# Mutating an antibody Fv against a trypsin/subtilisin inhibitor-like protein

The target was a trypsin/subtilisin inhibitor-like protein from Chenopodioideae.

Target sequence: MGFPPCTNPRKCQDSACCTQGKKCEWPELLGKHADVAKRIIERDDPQVTVLIQSKDSMNNFNYEFCCNRVIIFAYHGVVDIPYPQVG

Starting Fv, numbered sequentially along each chain: VH: EVQLQQSGTVLARPGASVKMSCKASGYDFTDYSIHWVKQRPGQGLEWIGTIFTSSGSASYNQKFKGKAKLTAVTSASTAYMEVSSLTNEDSAVYYCTRFSGELVVFFAYWGQGTSVTVSS VL: DVLMTQTPLSLPVSLGDQASISCRSSQSLLNGFGINYLEWYLQKPGQSPKLLIYKASNRASGVPDRFSGSGSGTDFTLKISRVEAEDLGVYYCFQSLHTPTFGGGTKLEIK

A model of the two together, with the target as the first chain:
């Protein structure tokens, strides 16, 4: 149901499992413009789909853990907590 | 170190406009928005609006739409606010502020303020 | 819009006293992740406001542990366990879950 079609062939339960030692989280992006943060994540990991979600729209995505996805939770156009990570 | 340096005191007449500046340093200007806050003597603080320095678009408190115009010049790392059709109610100190990344708070870094006095 | 109500408007204290400042919001400040978008600021005379507390209860860097924030949803409190001279000034609560709004301020002053 969610976009992108979720892939998690190793059945990972955390971001580090998905990336096997590559960068899997971006706490340094907190408070940056969401559009800037999306471009940085796409540069750092071209294999993931980056989604920007309003906190008011949290029910618009599935909660399945996905190794091919990074969700940016945004408030007032900026990256908010929790910080972006693969999942 | 993040610093926000604001332009100096303005004395203005009713009906005029004032344009004040906020020069940012110590970070990549297009990474973070700049907020503007008004403080009249004895009346506390009001959020005016936010300039999204990555795109140049702005979001405003409805109370200040048409009164304030927010812009930015990225090559100069400077945000601007123009306040038009000045009245005595516009006499205030105006602050520019920046978001804190790690803390995710609106007003972590503050400029020193620009005092505007409107008198005939 | 959200109404932010601070009480009292003025709080006279003696040095060493405990002080307590209330902030009430007309709408909940609790988001879907259980986080309260409530901040506290202190403005000393002639200075810009300075962050004290974020997300209702977390002290900003360099803020002494005599400051504590508490509350959730619509009712929040800032407490100072032992007031010192450097704590005098005007305290503002602020919310950012909705259209950004400050409380009206509370002046902490010596009796």

All structures and mutational effects described here were calculated, and none was measured experimentally.

## VH S33P + VH S54Y

The variant VH S33P + VH S54Y far outperformed the starting Fv in silico. In CDR-H1, proline replaced a backbone hydrogen bond to target H33 with packing against target H33 and V78. In CDR-H2, serine had touched target H33 and hydrogen-bonded to D35. Tyrosine gave up that bond but lay across target H33, D35, V36 and R39, hydrogen-bonding to R39.

Both rings probably helped by covering more surface, although their contributions were not separated. This variant became the parent sequence, the basis for further mutations until another outperformed it.

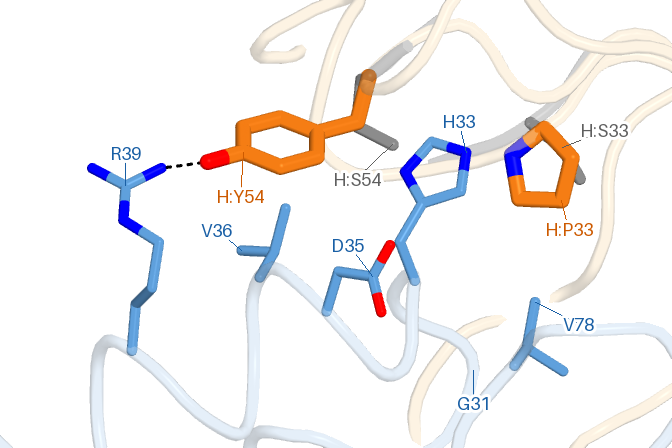
VH S54Y and VH S33P near target H33, D35, V36, R39 and V78, with old side chains gray, new ones orange and target residues blue. Here and below, any dashes link polar atoms that lie close in one sampled model; some don't hold up in repeat predictions, and the text doesn't count them.

## VH F99M + VH G101M + VL F33V

The calculation strongly disfavored VH F99M + VH G101M + VL F33V. In the parent sequence, VH F99 had rested on target V78, VH G101 had grazed target L30 and G31, and VL F33 had met target F73 and P82. The variant could not be placed reliably on the target, so losing the aromatic rings or crowding the glycine site remained only possible explanations.

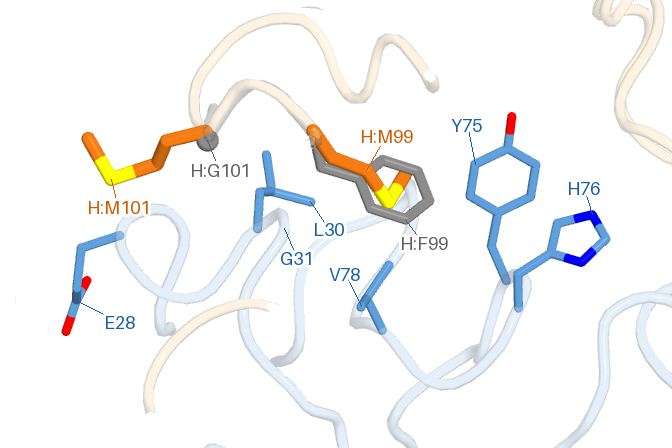
VH F99M and VH G101M beside target L30, G31, Y75 and V78.

## VH L103I + VL Y37R + VL K55M

The predicted effect of VH L103I + VL Y37R + VL K55M was positive. In CDR-L1, arginine preserved the tyrosine's packing on target Y75 and replaced its hydrogen bond to target D80 with a salt bridge. In CDR-L2, methionine settled against target I81, which lysine had hardly reached. Neither residue at VH 103 made a persistent contact, and VH V104 lost its packing on target D80.

Pairing a positive charge with aspartate and a nonpolar chain with isoleucine plausibly explained the gain. All three mutations entered the parent sequence.

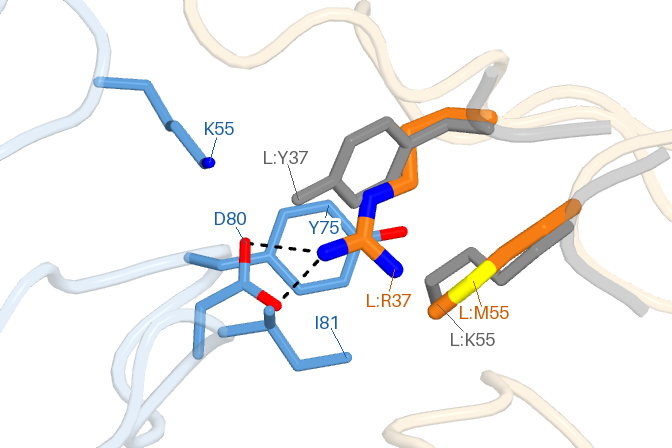
VL Y37R and VL K55M with target K55, Y75, D80 and I81.

## VL G32S + VL S96N + VL P100R

VL G32S + VL S96N + VL P100R underperformed the parent sequence in silico. VL S32 gained packing and a backbone hydrogen bond with target D56. In CDR-L3, however, N96 lost the serine's hydrogen bonds to target Y75 and H76, and R100 only brushed target H76, where proline had packed. Contacts at the edge apparently could not compensate for a looser center.

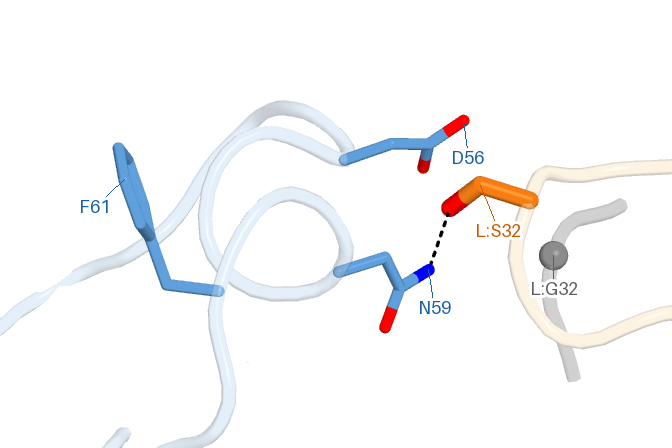
VL G32S near target D56, N59 and F61.

## VH Y32L + VH P33K + VH G101D

VH Y32L + VH P33K + VH G101D was expected to hurt substantially, and no dependable complex emerged. The mutations removed the VH Y32 ring from target G31 and K32, put a long, charged chain where proline had met target H33 and V78, and introduced an acid near target L30. Any of these could have been responsible.

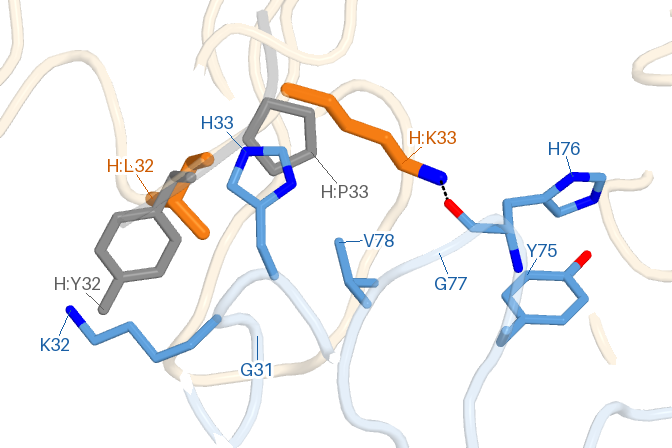
VH P33K and VH Y32L beside target G31, K32, H33 and V78.

## VH P33S + VL S96T

For VH P33S + VL S96T, the predicted effect was negative. VL T96 reproduced the serine's contacts with target Y75 and H76. Restoring VH S33 recovered a backbone hydrogen bond to target H33 but sacrificed packing on target H33 and V78. The missing proline was therefore the likelier cause, although a cost from threonine could not be excluded.

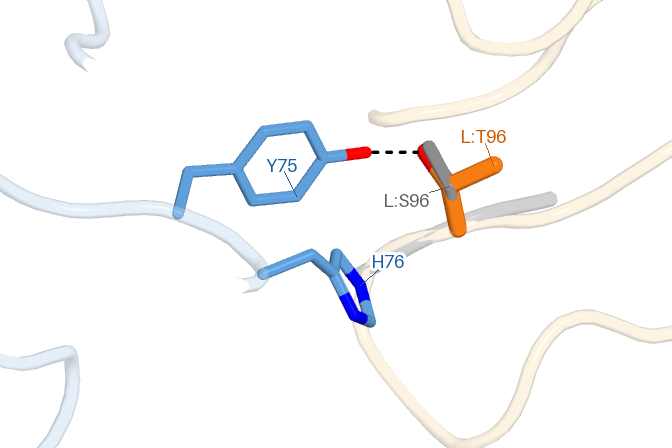
VL S96T with target Y75 and H76.

## VH E102G + VL R37S

VH E102G + VL R37S fell far short of the parent sequence in silico and yielded no trustworthy binding geometry. VH E102 had only skimmed target L30, whereas VL R37 had engaged target Y75 and D80. Short, neutral serine could not supply the salt bridge, and glycine may also have made CDR-H3 too flexible.

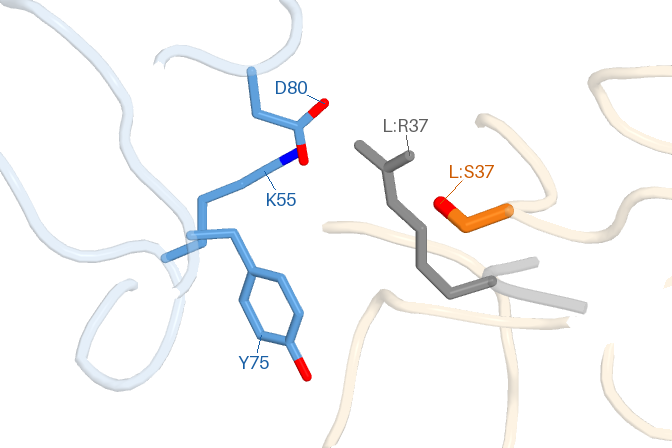
VL R37S near target K55, Y75 and D80.

## VH I103L + VH V104I + VL R37Y

VH I103L + VH V104I + VL R37Y was heavily disfavored by the calculation. VH 103 again made no lasting contact. Valine at VH 104 had touched target L30, G31 and Y75, while the larger isoleucine touched target L30 and D80. VL Y37 hydrogen-bonded to target K55 and D80 but formed no salt bridge.

Both new side chains lost their hold on target Y75, as did VH F99 and F106, suggesting that packing around this ring had been disrupted.

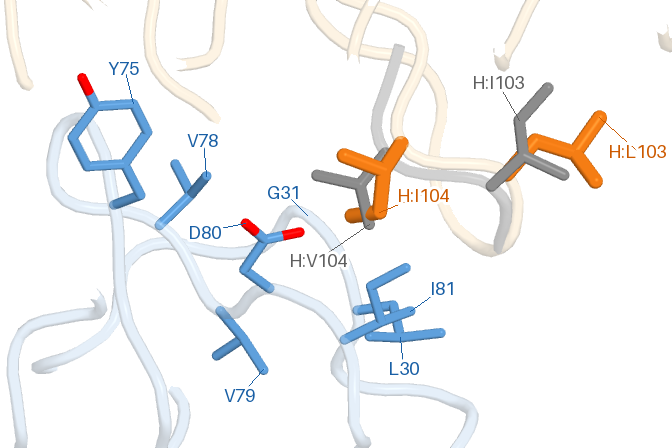
VH V104I and VH I103L with target L30, G31, Y75 and D80.

## VH T30K + VL R37Y

The pair VH T30K + VL R37Y was expected to hurt. VH K30 retained the backbone hydrogen bond to target H33. VL Y37 packed on target Y75 and D80 and hydrogen-bonded to target K55 and D80, while VH V104 lost contact with target G31. With VH 30 interacting as before, the result suggested that neutral hydrogen bonds were a poorer match for target D80 than a salt bridge.

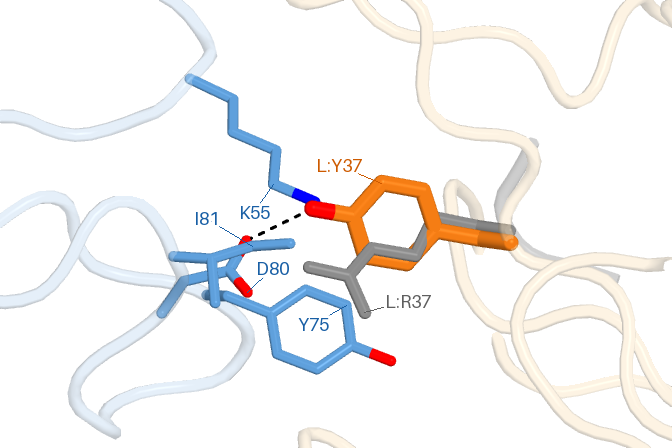
VL R37Y beside target K55, Y75, D80 and I81.

## VH Y54W + VH G101V + VL F33V

The predicted effect of VH Y54W + VH G101V + VL F33V was strongly negative, leaving the complex too uncertain to interpret. Tryptophan lacked the hydroxyl that VH Y54 could offer target R39, and valine added bulk at VH 101. The small VL V33 was unlikely to span target M58, F61, F73 and P82 as phenylalanine had. No single mutation could be blamed.

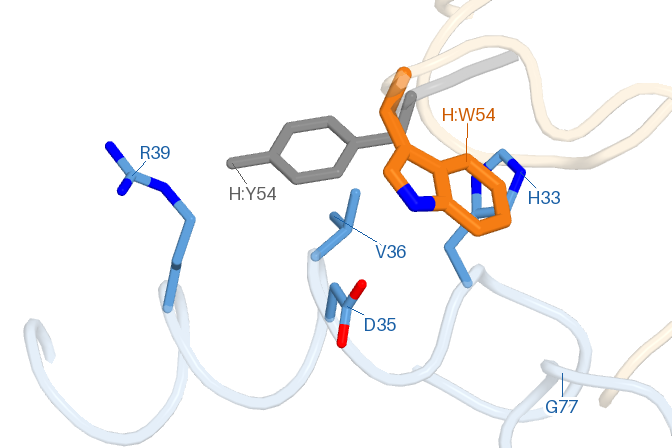
VH Y54W, superimposed on the parent sequence's pose, near target H33, D35, V36 and R39.

## VH T53Y + VH E102Q + VL R37G

VH T53Y + VH E102Q + VL R37G underperformed by a wide margin in silico, with no credible placement on the target. VH T53 had made a backbone hydrogen bond to target H33, and tyrosine may have crowded that site. VH E102Q neutralized a residue with little target contact. Glycine at VL 37 removed the side chain serving target Y75 and D80, another plausible cause.

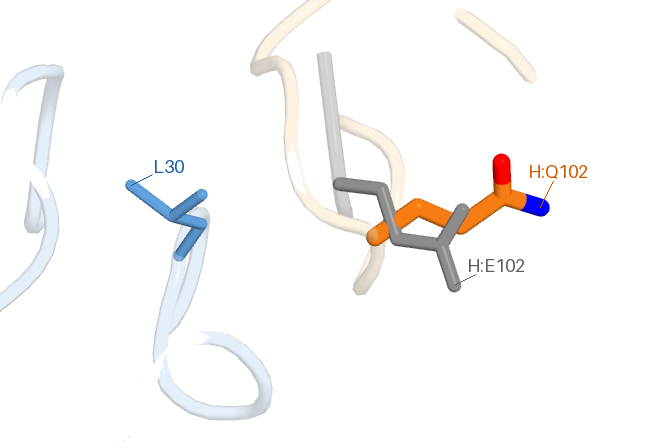
VH E102Q near target L30.

## VH Y32V + VL I35V + VL M55F

The calculation disfavored VH Y32V + VL I35V + VL M55F. VH V32 made a backbone hydrogen bond to target H33 but no longer covered target G31 and K32. VL V35 scarcely reached target I81, against which isoleucine had packed, whereas VL F55 maintained the methionine's contact with it. The two shortened side chains probably accounted for the decline.

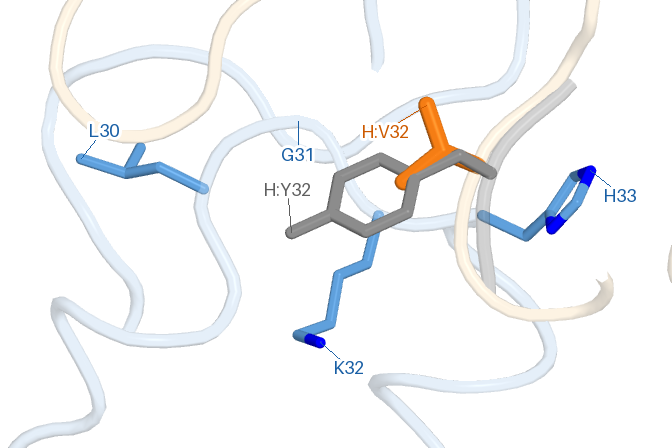
VH Y32V with target L30, G31, K32 and H33.

## VH T30H + VH F52L + VH F99L

VH T30H + VH F52L + VH F99L had a negative predicted effect. VH H30 lost the backbone hydrogen bond to target H33. VH L52 kept target H33 but lost H76, and VH L99 kept target V78 but lost Y75. VH Y54 also disengaged from target R39. Leucine preserved hydrophobicity but apparently lacked the breadth with which phenylalanine bridged neighboring residues.

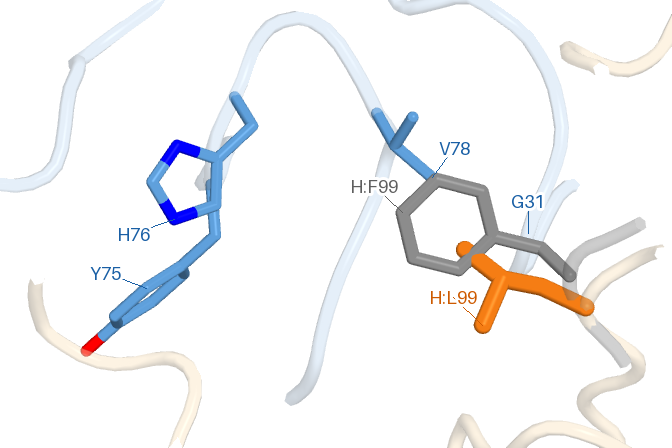
VH F99L beside target Y75, H76 and V78.

## VH P33G + VH E102T

VH P33G + VH E102T was expected to hurt considerably. Glycine made only faint contact with target H33 and none with V78, and threonine lost the glutamate's slight touch on target L30. VH T30 and D31 each lost a backbone hydrogen bond to target H33, although VH T53 gained a hydrogen bond there. Replacing rigid proline with flexible glycine may have unsettled CDR-H1 as well as removing packing.

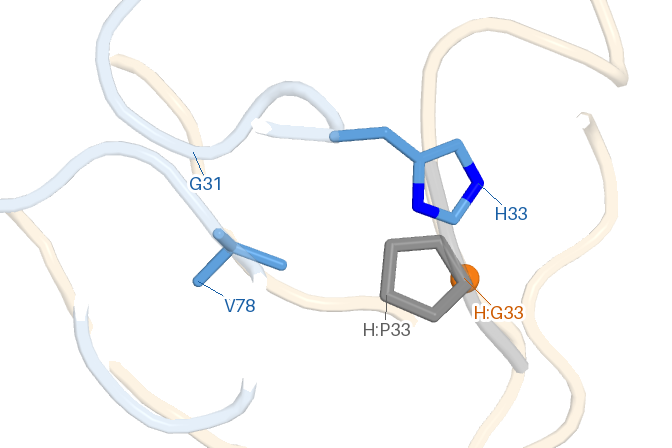
VH P33G near target G31, H33 and V78.

## VH F52H + VH F106I + VL S96F

In silico, VH F52H + VH F106I + VL S96F greatly underperformed the parent sequence. VH H52 touched target H33 but not H76, and VH I106 lost the phenylalanine's contacts with target Y75 and H76. VL F96 packed on target Y75, H76 and V78 and kept the backbone bond to H76, but forfeited the serine's hydrogen bond to Y75. The added ring seemingly could not offset these losses.

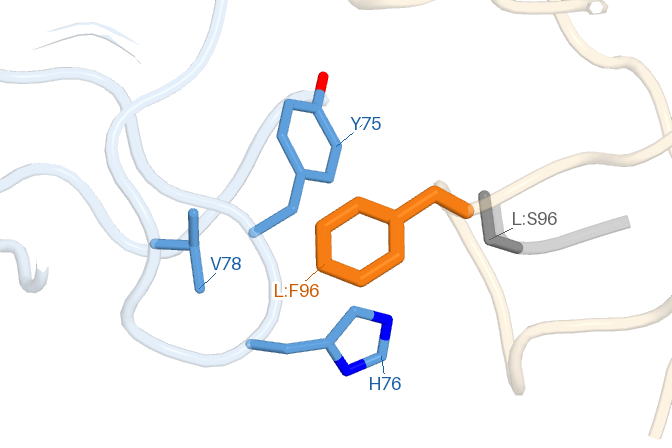
VL S96F with target Y75, H76 and V78.

## VH Y32G + VH Y54F

VH Y32G + VH Y54F was strongly disfavored by the calculation. Glycine left the tyrosine's packing on target G31 and K32 unreplaced. VH F54 covered the same target residues as tyrosine but, lacking a hydroxyl, made no hydrogen bond to target R39. Both losses may have mattered, and their shares could not be determined.

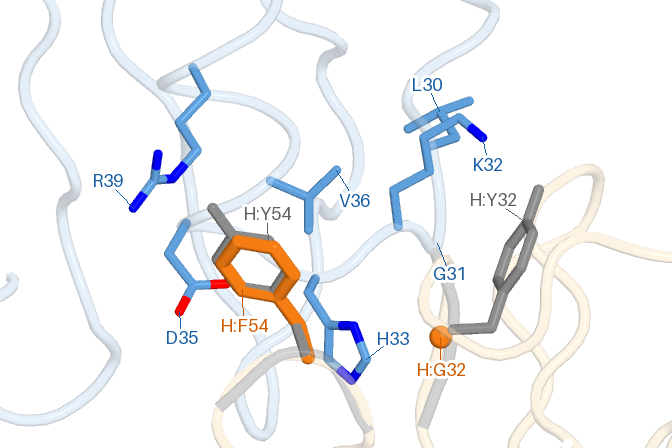
VH Y54F and VH Y32G beside target G31, K32, H33, V36 and R39.

## VH D31S + VL F33Y + VL R37Y

A large negative effect was predicted for VH D31S + VL F33Y + VL R37Y. VH S31 preserved the backbone bonds to target H33 but lost the packing and salt bridge with target K32. VL Y33 retained target M58 and P82 but lost F61 and F73, perhaps because its hydroxyl suited this nonpolar patch poorly. VL Y37 exchanged the salt bridge to target D80 for a hydrogen bond. Removing both charge pairs probably contributed.

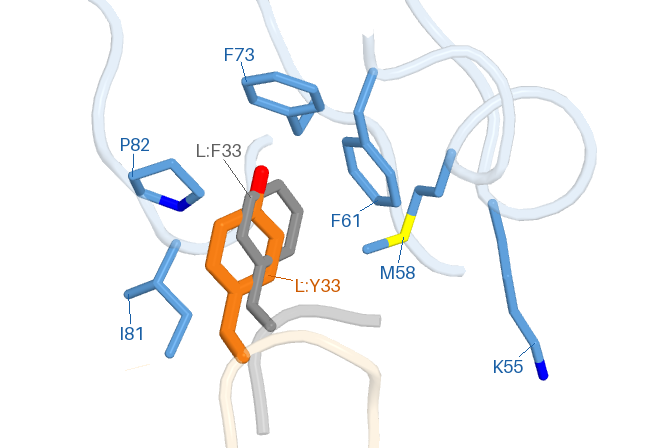
VL F33Y near target M58, F61, F73 and P82.

## The resulting Fv and the target's preferences

The best design carried VH S33P + VH S54Y + VH L103I + VL Y37R + VL K55M. It far outperformed the starting Fv in silico, although its modelled interface was only moderately confident.

Final Fv: VH: EVQLQQSGTVLARPGASVKMSCKASGYDFTDYPIHWVKQRPGQGLEWIGTIFTYSGSASYNQKFKGKAKLTAVTSASTAYMEVSSLTNEDSAVYYCTRFSGEIVVFFAYWGQGTSVTVSS VL: DVLMTQTPLSLPVSLGDQASISCRSSQSLLNGFGINRLEWYLQKPGQSPKLLIYMASNRASGVPDRFSGSGSGTDFTLKISRVEAEDLGVYYCFQSLHTPTFGGGTKLEIK

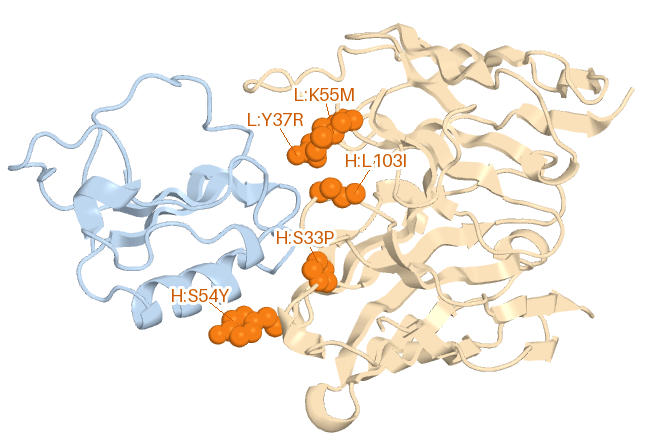
The whole final complex, with the target pale blue, the Fv pale orange and side chains differing from the start shown as orange spheres.

Because every variant combined mutations, preferences at individual positions remained inferences. Around target H33, the predictions favored backbone hydrogen bonds from VH T30, D31 and T53, together with compact, rigid VH P33. They also favored aromatic rings nearby: VH Y32 against target G31 and K32, VH F52 across target H33 and H76, and VH Y54 with its hydroxyl available to target R39.

Target Y75, H76 and V78 appeared best served by VH F99 and F106, compact VH V104 and VL P100, and a small hydrogen-bonding residue at VL 96. Nonpolar side chains were favored toward the edge, with VL I35 and M55 on target I81 and VL F33 on target M58, F61, F73 and P82. Complementary charges were preferred at VH D31, facing target K32, and VL R37, facing target D80.

The predictions argued against combinations that removed these salt bridges, shrank the aromatic side chains, replaced VH P33 or enlarged VH G101, even when new contacts formed elsewhere.